Design review of a nanobody against a bacterial DUF86 domain-containing protein

The site on this bacterial DUF86 domain-containing protein is a largely helical surface where nonpolar side chains lie among acidic and basic ones. A binder has to cover the greasy parts without stripping water from charges it cannot pair. The binder here is a 116-residue nanobody. All structures and binding outcomes below are computed, and none has been measured.

Target sequence: MPIEPDDVVLNKAAIIERSLRRVREEYAADPELRNFTHIDAMTLNIERACQAAIDLALHVVSVRHLGMPQSSGDAFKLLNRAGLLSVKISAAMSSMTGFRNIAVHEYQDLSLEVLHSIAEAGWLDLVAFCREMGVEIRI

Starting nanobody: QLQLVESGGGLVQAGGSLRLSCTASGSSHLMGWFRQGPGKEREFVAVIILEDGDTYYVDSVKGRFTISRDNAKNTLYLQMNSLKSEDTAVYYCAAFLYFWTDDRYWGKGTRVTVSS

This is the structural model for those sequences.
């Protein structure tokens, strides 16, 4: 059964929605990823969406008393163990936290191929995450 | 370990059709097609999620290309219709677990040339 979203969940999902719209906008302006201004704006908004998803997960873990996550990725595993998140989306979101860590700490090591993949399709993992958390967002 | 062999590339006139195949020695959560045009980076074309059969496409090929999979033969297909000169590229089959990482298995590619 999907959880009834509270105001925090709704607010974080709205951040994800706005950030993903910006990702798609910046990607459309530079689909070959040749302009560093567009790449930087796109990457910043991917990071914002990722962080909002992490924050949403941590909030639900806290209010539902699902345990103490040892890492951002652990929050998604706790949601899955509690039956609130599918195995598929939990695994995808855990892998997303790996990308987010590189984007924050090792920006020069970001793969353009991975950025293409996220801008084209990977952002749908975040849409599916919101849906499983009870919020439909539109990009 | 995981081996991918593409076939079906060739020369075709604009407006024509081609069907690419990829035979895989195993499977992964995500299987898809990427392409690299002359002087360009390798770009996403289409992906299928093995578990539920959901498909996703780059906008430039929506309505023209169809990705599908024969589960029994572990073979991935890309049906390409209404081909344009901009579709000229080497097409690569790929198998991977996540969009968010670059750990991917690639085939050697098959060339598609669309002439006007």
């Amino acid at each position: 059964m999907p959880i009834e979203p509270d105001d925090v969940v709704l607010n974080k999902a709205a951040i994800i929605e706005r950030s993903l719209r910006r990702v798609r906008e910046e990607y459309a302006a530079d689909p070959e990823l040749r302009n560093f201004t567009h790449i930087d704006a796109m990457t910043l908004n991917i990071e914002r969406a990722c962080q909002a998803a992490i924050d949403l997960a941590l909030h639900v873990v806290s209010v539902r008393h699902l345990g103490m996550p040892q890492s951002s990725g652990d929050a998604f595993k706790l949601l899955n163990r509690a039956g609130l998140l599918s195995v598929k989306i939990s695994a995808a979101m855990s892998s997303m936290t790996g990308f987010r860590n590189i984007a924050v700490h090792e920006y020069q090591d970001l793969s353009l191929e991975v950025l293409h993949s996220i801008a084209e399709a990977g952002w749908l993992d975040l849409v599916a995450f919101c849906r499983e958390m009870g919020v439909e967002i539109r990009i | 370990q995981l081996q991918l062999v593409e076939s079906g590339g060739g020369l075709v006139q604009a407006g024509g059709s081609l069907r690419l195949s990829c035979t895989a020695s195993g499977s992964s959560h995500l299987m898809g097609w990427f392409r690299q045009g002359p002087g360009k980076e390798r770009e996403f074309v289409a992906v299928i999620i093995l578990e539920d059969g959901d498909t996703y496409y780059v906008d430039s090929v929506k309505g023209r290309f169809t990705i599908s999979r024969d589960n029994a033969k572990n073979t991935l297909y890309l049906q390409m219709n209404s081909l344009k000169s901009e579709d000229t590229a080497v097409y690569y089959c790929a198998a991977f677990l996540y969009f968010w990482t670059d750990d991917r298995y690639w085939g050697k590619g098959t060339r598609v040339t669309v002439s006007s």

Numbering runs sequentially along each chain and follows no antibody scheme. Mutations are always in the binder, and each step modifies the running best.

In the starting model, binder Y98 lies against target A91, A92 and S95. Binder F99 covers target A121 and G122, with a backbone hydrogen bond to S117. Binder W100 sits among the target's C50, S95, M96, F99, I118 and L126 and hydrogen bonds to D125. Binder K40, D52 and D59 form salt bridges with target E32, K88 and R24, respectively.

Step 1 is E51->A/T101->F, and in this variant the predicted interaction with the target weakens. Beforehand, binder E51 only grazes target K88, and binder T101 brushes target S95 and V114. The variant cannot be placed reliably, so its contacts are unknown. Losing an acid near a lysine could matter, as could crowding from the new ring, but the two effects cannot be separated. Neither mutation is kept.

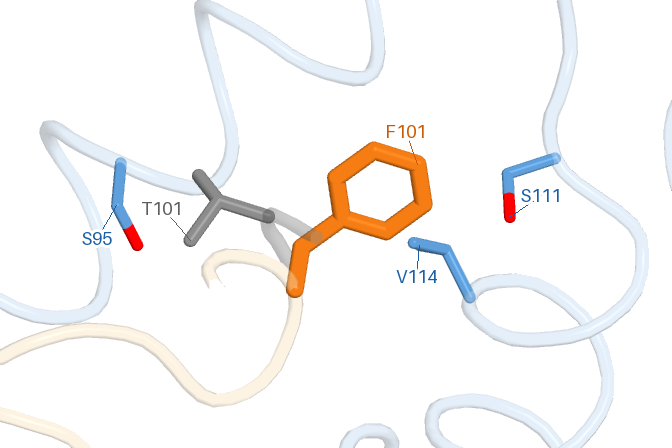
T101->F near target S95, S111 and V114, with the variant laid onto the earlier pose, the old side chain in gray, the new one in orange and target residues in blue. Each close-up shows one of several predicted models, with close polar atoms joined by dashes; the description keeps to bonds found in a majority of the models.

When F99->L is applied in step 2, binding is expected to weaken. The binder's phenylalanine rests on target A121 and G122, small residues that let a flat ring come close. Leucine is also nonpolar, but it is branched and may fit that surface less well. With no dependable structure for the variant, this remains an inference. The start stays the running best.

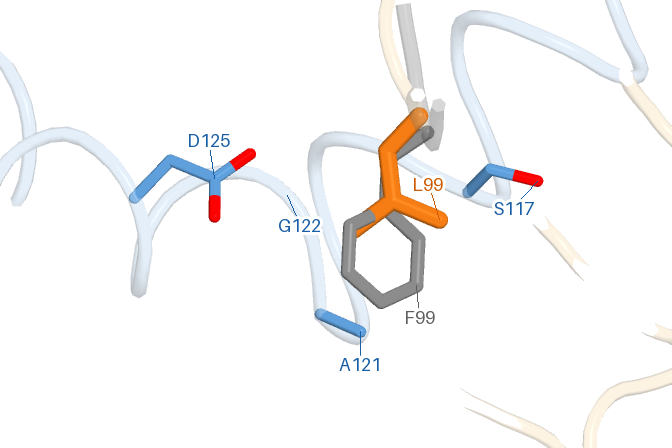
F99->L with target S117, A121, G122 and D125.

Should the binder carry F99->H, as in step 3, its predicted affinity falls. Histidine keeps a flat ring but is smaller and more polar, and again the model settles on no clear placement. Together, the two replacements suggest that the surface at target A121 and G122 prefers a side chain that is both aromatic and nonpolar. Phenylalanine stays.

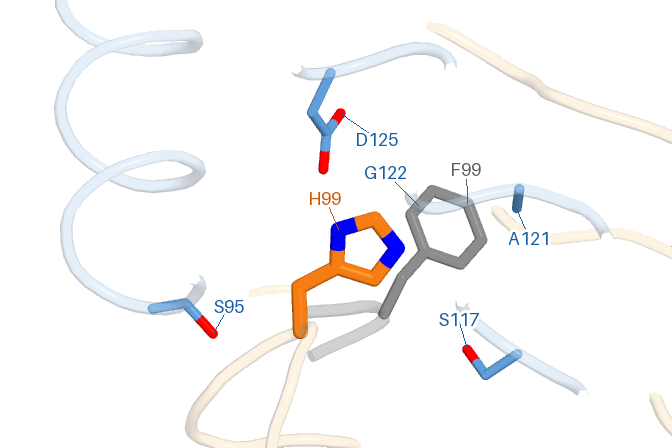
F99->H with target S95, S117, A121, G122 and D125.

For step 4, the model estimates that D52->G/F96->W boosts binding greatly. Binder D52 gives up its salt bridge to target K88, and the glycine makes no lasting contact. Neither does binder position 96, before or after. Elsewhere, binder D102 gains a hydrogen bond to target S111, while binder H29 and D59 part from target K88 and R24. These contacts do not explain so large a gain, and this step alone cannot credit either mutation. Both are carried forward.

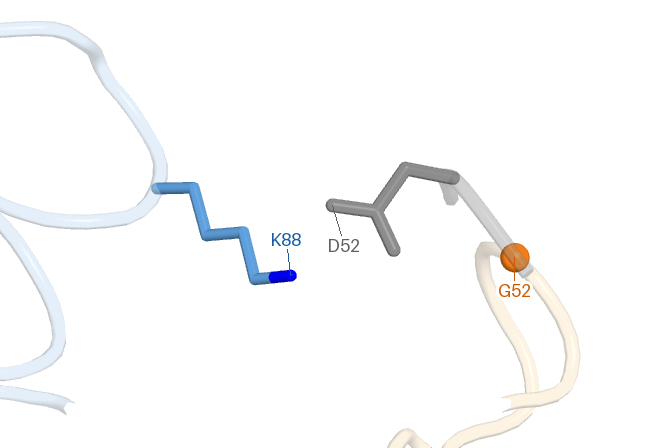
D52->G beside target K88.

In step 5, the I49->R/Y98->D variant is predicted to bind far less tightly than the running best. Binder R49 reaches target A128, where isoleucine had no stable partner. Binder D98 hydrogen bonds to target S95 but loses the tyrosine's packing across A91, A92 and S95. The nanobody shifts, bringing its H29 to target D125 and its L30 to target A121. Binder R42 loses a salt bridge to target E113, and binder Y56 leaves target A121 and L124. Either mutation could be responsible, and the pair is dropped.

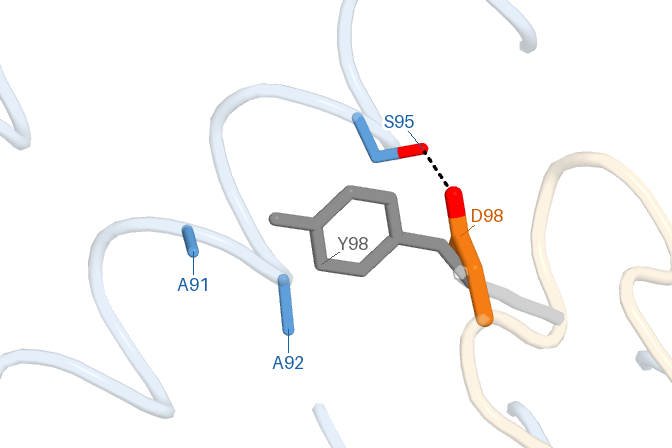
Y98->D in the double variant, with target A91, A92 and S95.

Step 6 is Y98->D alone, and the modelled interaction weakens sharply. Aspartate again trades the ring's packing for a hydrogen bond to target S95. The nanobody moves, picking up contacts through its S28, H29 and F34 while losing others through R42, Y56 and D102. A short, charged side chain is probably poor cover for the methyl groups of target A91 and A92. This mutation is enough to cause a large loss by itself, so tyrosine stays.

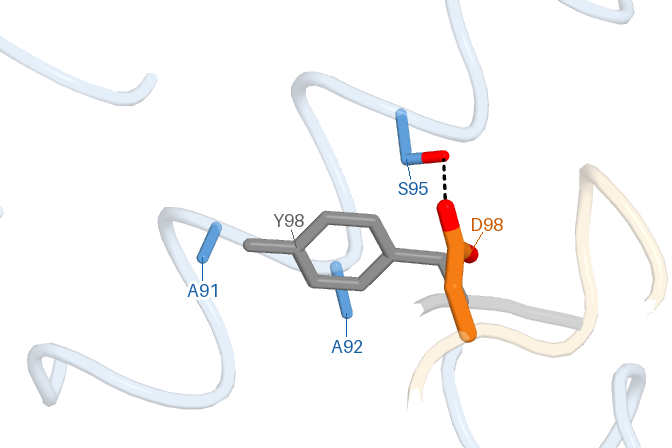
Y98->D alone, with target A91, A92 and S95.

When G52->D is applied in step 7, binding is expected to weaken greatly. The salt bridge to target K88 returns, and the hydrogen bond from binder D102 to target S111 disappears. Because binder W96 remains, this step isolates position 52 and shows that glycine matters in this background. Glycine may allow a loop shape that aspartate resists, and an exposed salt bridge often repays little more than the cost of displacing water. G52 is retained.

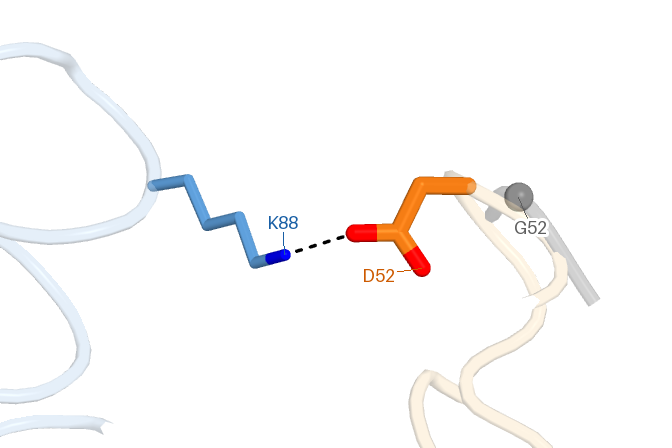
G52->D beside target K88.

Should the running best carry F99->H, as in step 8, its computed affinity falls steeply. Phenylalanine still covers target A121 and G122 in this design, whereas the histidine variant has no trustworthy placement. Histidine could in principle make the same backbone hydrogen bond to target S117, so the side chain is the likely problem. The mutation is unfavorable in both backgrounds and is discarded.

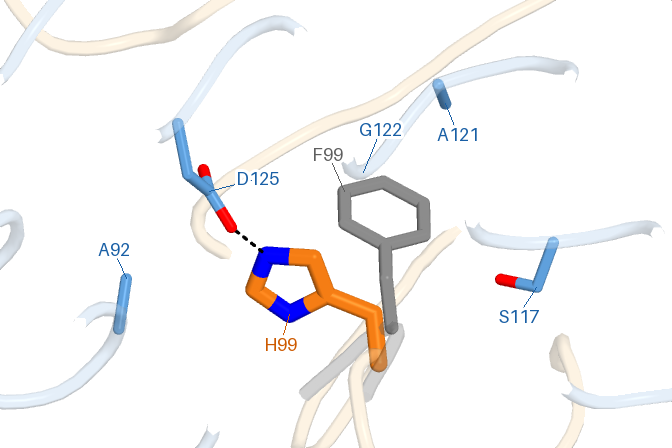
F99->H with target A92, S117, A121, G122 and D125.

For step 9, the model estimates that L30->G boosts binding by a wide margin. Neither residue holds a contact with the target, but the surrounding interface rearranges. Binder H29 now lies against target D125 and hydrogen bonds to it, and binder F34 meets target E120. Binder R42 loses target E113, and binder Y56 loses target A121 and L124. The effect appears indirect, perhaps because glycine frees the loop to position the neighboring histidine. This variant becomes the running best.

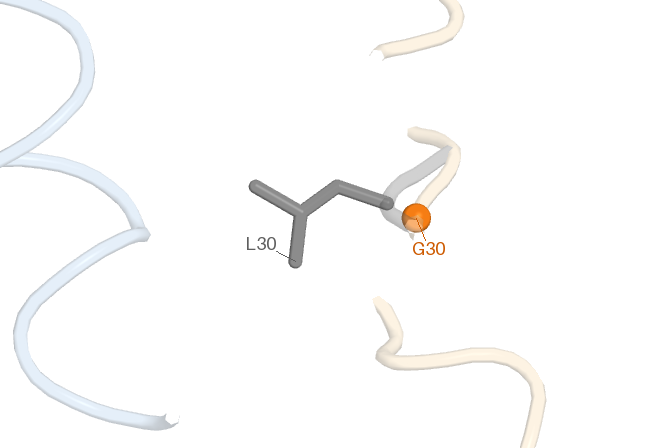
L30->G with the old binder laid onto the new pose and no target residue near enough to draw.

In step 10, the E51->D variant is predicted to bind about as tightly as the running best. Both acids lie against target K88. Aspartate keeps the charge and is one methylene shorter, a difference that a long, flexible lysine can probably absorb. E51 stays.

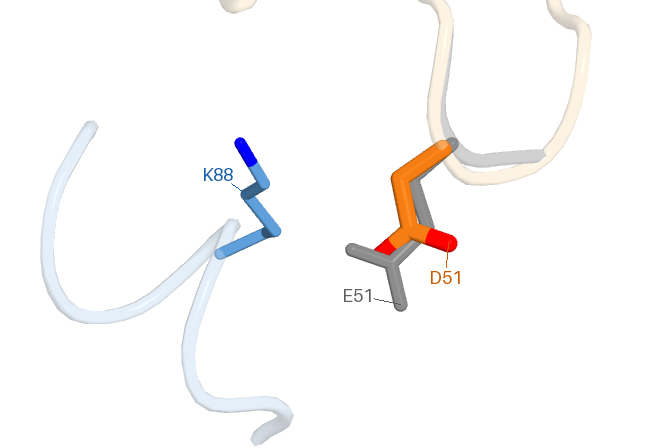
E51->D beside target K88.

Step 11 is H29->R, and the predicted interaction becomes much weaker. Arginine forms a salt bridge with target D125 in place of histidine's hydrogen bond and packing. Binder E41, W96 and F99 gain contacts, but binder Y98 comes away from target A91 and S95. The longer side chain may reach the acid only at the expense of the fit nearby. Histidine is kept.

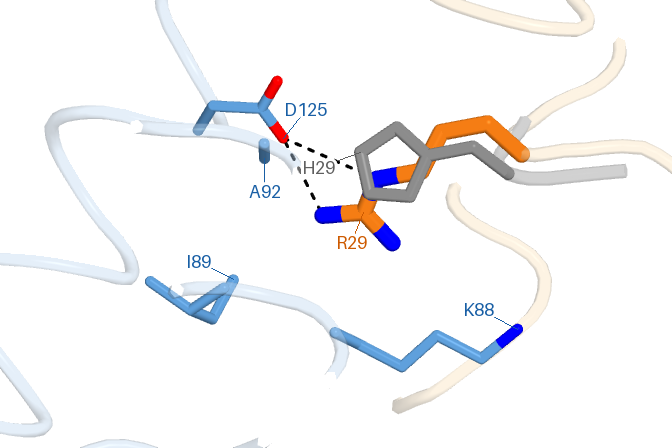
H29->R with target K88, I89, A92 and D125.

When I49->R is applied in step 12, binding is expected to strengthen. Isoleucine by now touches target L124, whereas arginine sits near target R131, a pairing of like charges that cannot itself explain the gain. The benefit may lie elsewhere: binder W96 settles on target A121, and binder F99 recovers its backbone hydrogen bond to target S117. Against that, binder Y98 loses target A91 and binder D102 loses target S111. R49 is carried forward. Its earlier appearance, in another background and alongside Y98->D, was a poor guide to its effect here.

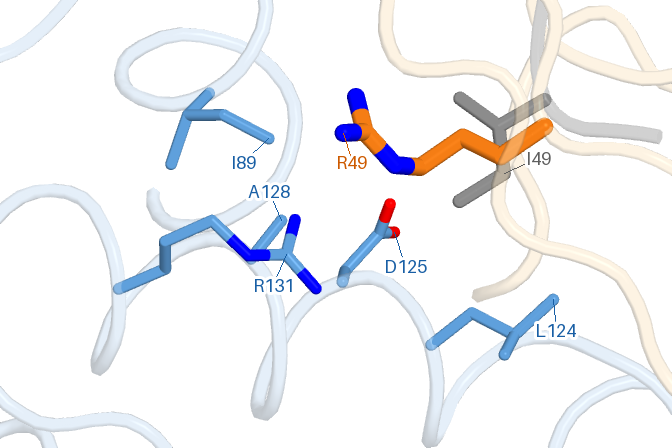
I49->R with target I89, L124, D125, A128 and R131.

Should the binder carry W100->R, as in step 13, its predicted affinity drops sharply. Tryptophan fills a pocket formed by the target's C50, S95, M96, F99, I118, G122 and L126, and hydrogen bonds to D125. The model cannot place the arginine variant with any certainty. Burying a charge in this mostly nonpolar pocket probably costs more than pairing with target D125 could return. The mutation is dropped.

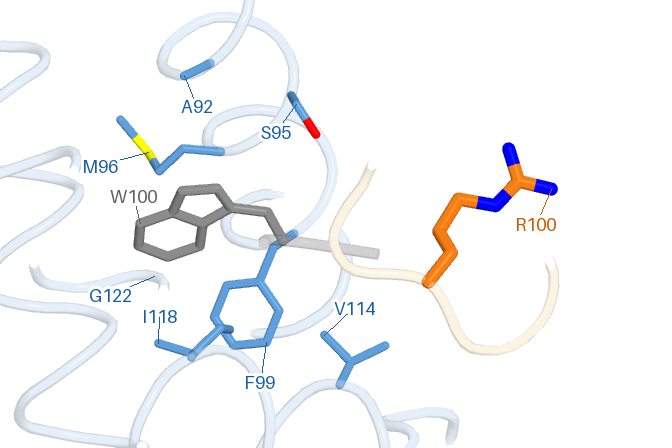
W100->R laid onto the earlier pose, with target A92, S95, M96, F99, V114, I118 and G122.

For step 14, the model estimates that W100->F leaves binding about the same. Phenylalanine keeps the pocket's nonpolar contacts but loses target S95 and the hydrogen bond to D125, while binder Y98 regains target A91. Filling the pocket with a nonpolar ring therefore seems to matter more than that hydrogen bond. The running best keeps tryptophan.

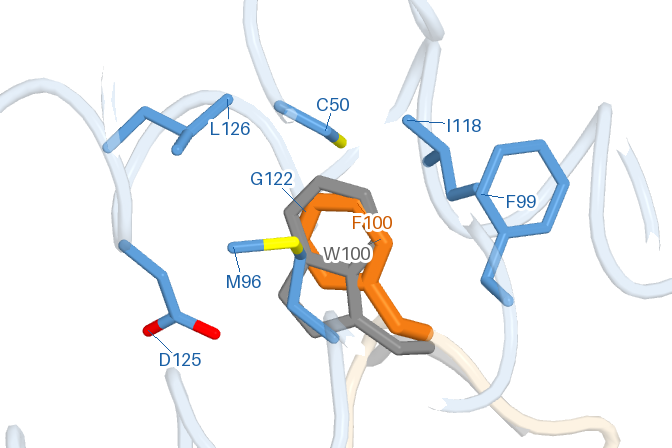
W100->F with target C50, M96, F99, I118, G122, D125 and L126.

In step 15, the E51->D variant, now with binder R49 present, is predicted to bind about as tightly as the running best. Aspartate maintains the contact with target K88 and also comes near the negative charge of target E132, at no evident net cost. Glutamate is retained.

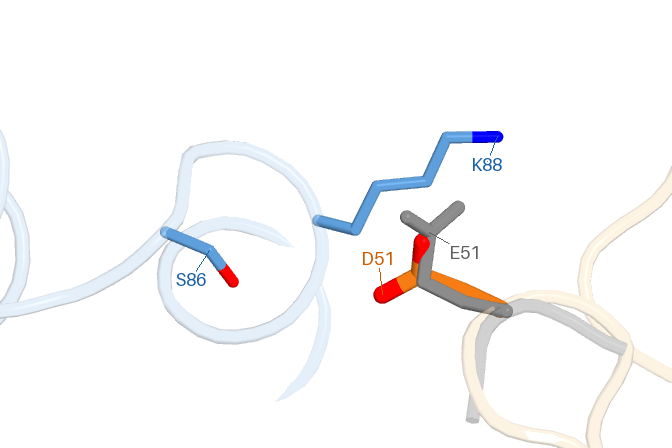
E51->D with target S86 and K88.

The best design overall is the one from step 12. It carries L30->G/I49->R/D52->G/F96->W and is predicted to bind far better than the start, with a confidently modelled interface.

Final nanobody: QLQLVESGGGLVQAGGSLRLSCTASGSSHGMGWFRQGPGKEREFVAVIRLEGGDTYYVDSVKGRFTISRDNAKNTLYLQMNSLKSEDTAVYYCAAWLYFWTDDRYWGKGTRVTVSS

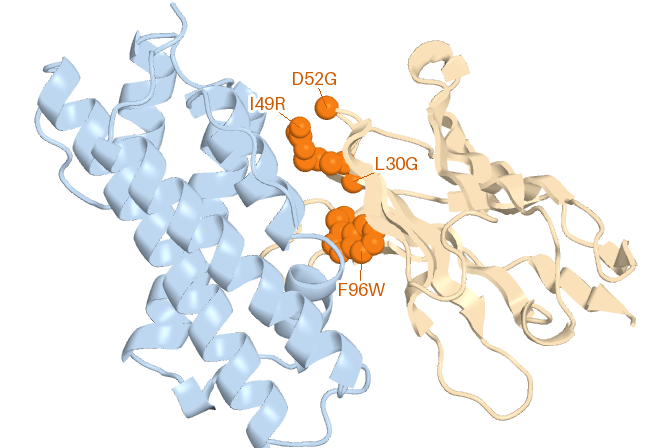
The whole final complex, with the target in pale blue, the binder in pale orange and the side chains that differ from the start as orange spheres.

For this target, the predictions favor an interface carried by aromatic residues at binder positions 98 to 100: tyrosine against the helix bearing target S95, phenylalanine over target A121 and G122, and tryptophan or phenylalanine in the nonpolar pocket. Around that core, they favor histidine at binder position 29 facing target D125, and they accept either acid at position 51 beside target K88. Glycine at binder positions 30 and 52 and arginine at 49 are also favored, apparently through indirect effects. Binder W96 ends up touching target S117 and A121, although its own contribution is not established.

The predictions argue against aspartate at binder position 98, leucine or histidine at 99, arginine at 100, and the E51->A/T101->F pair. They also caution against choosing a residue for its salt bridge alone, since binder D52 and R29 each form one and each lowers predicted binding greatly.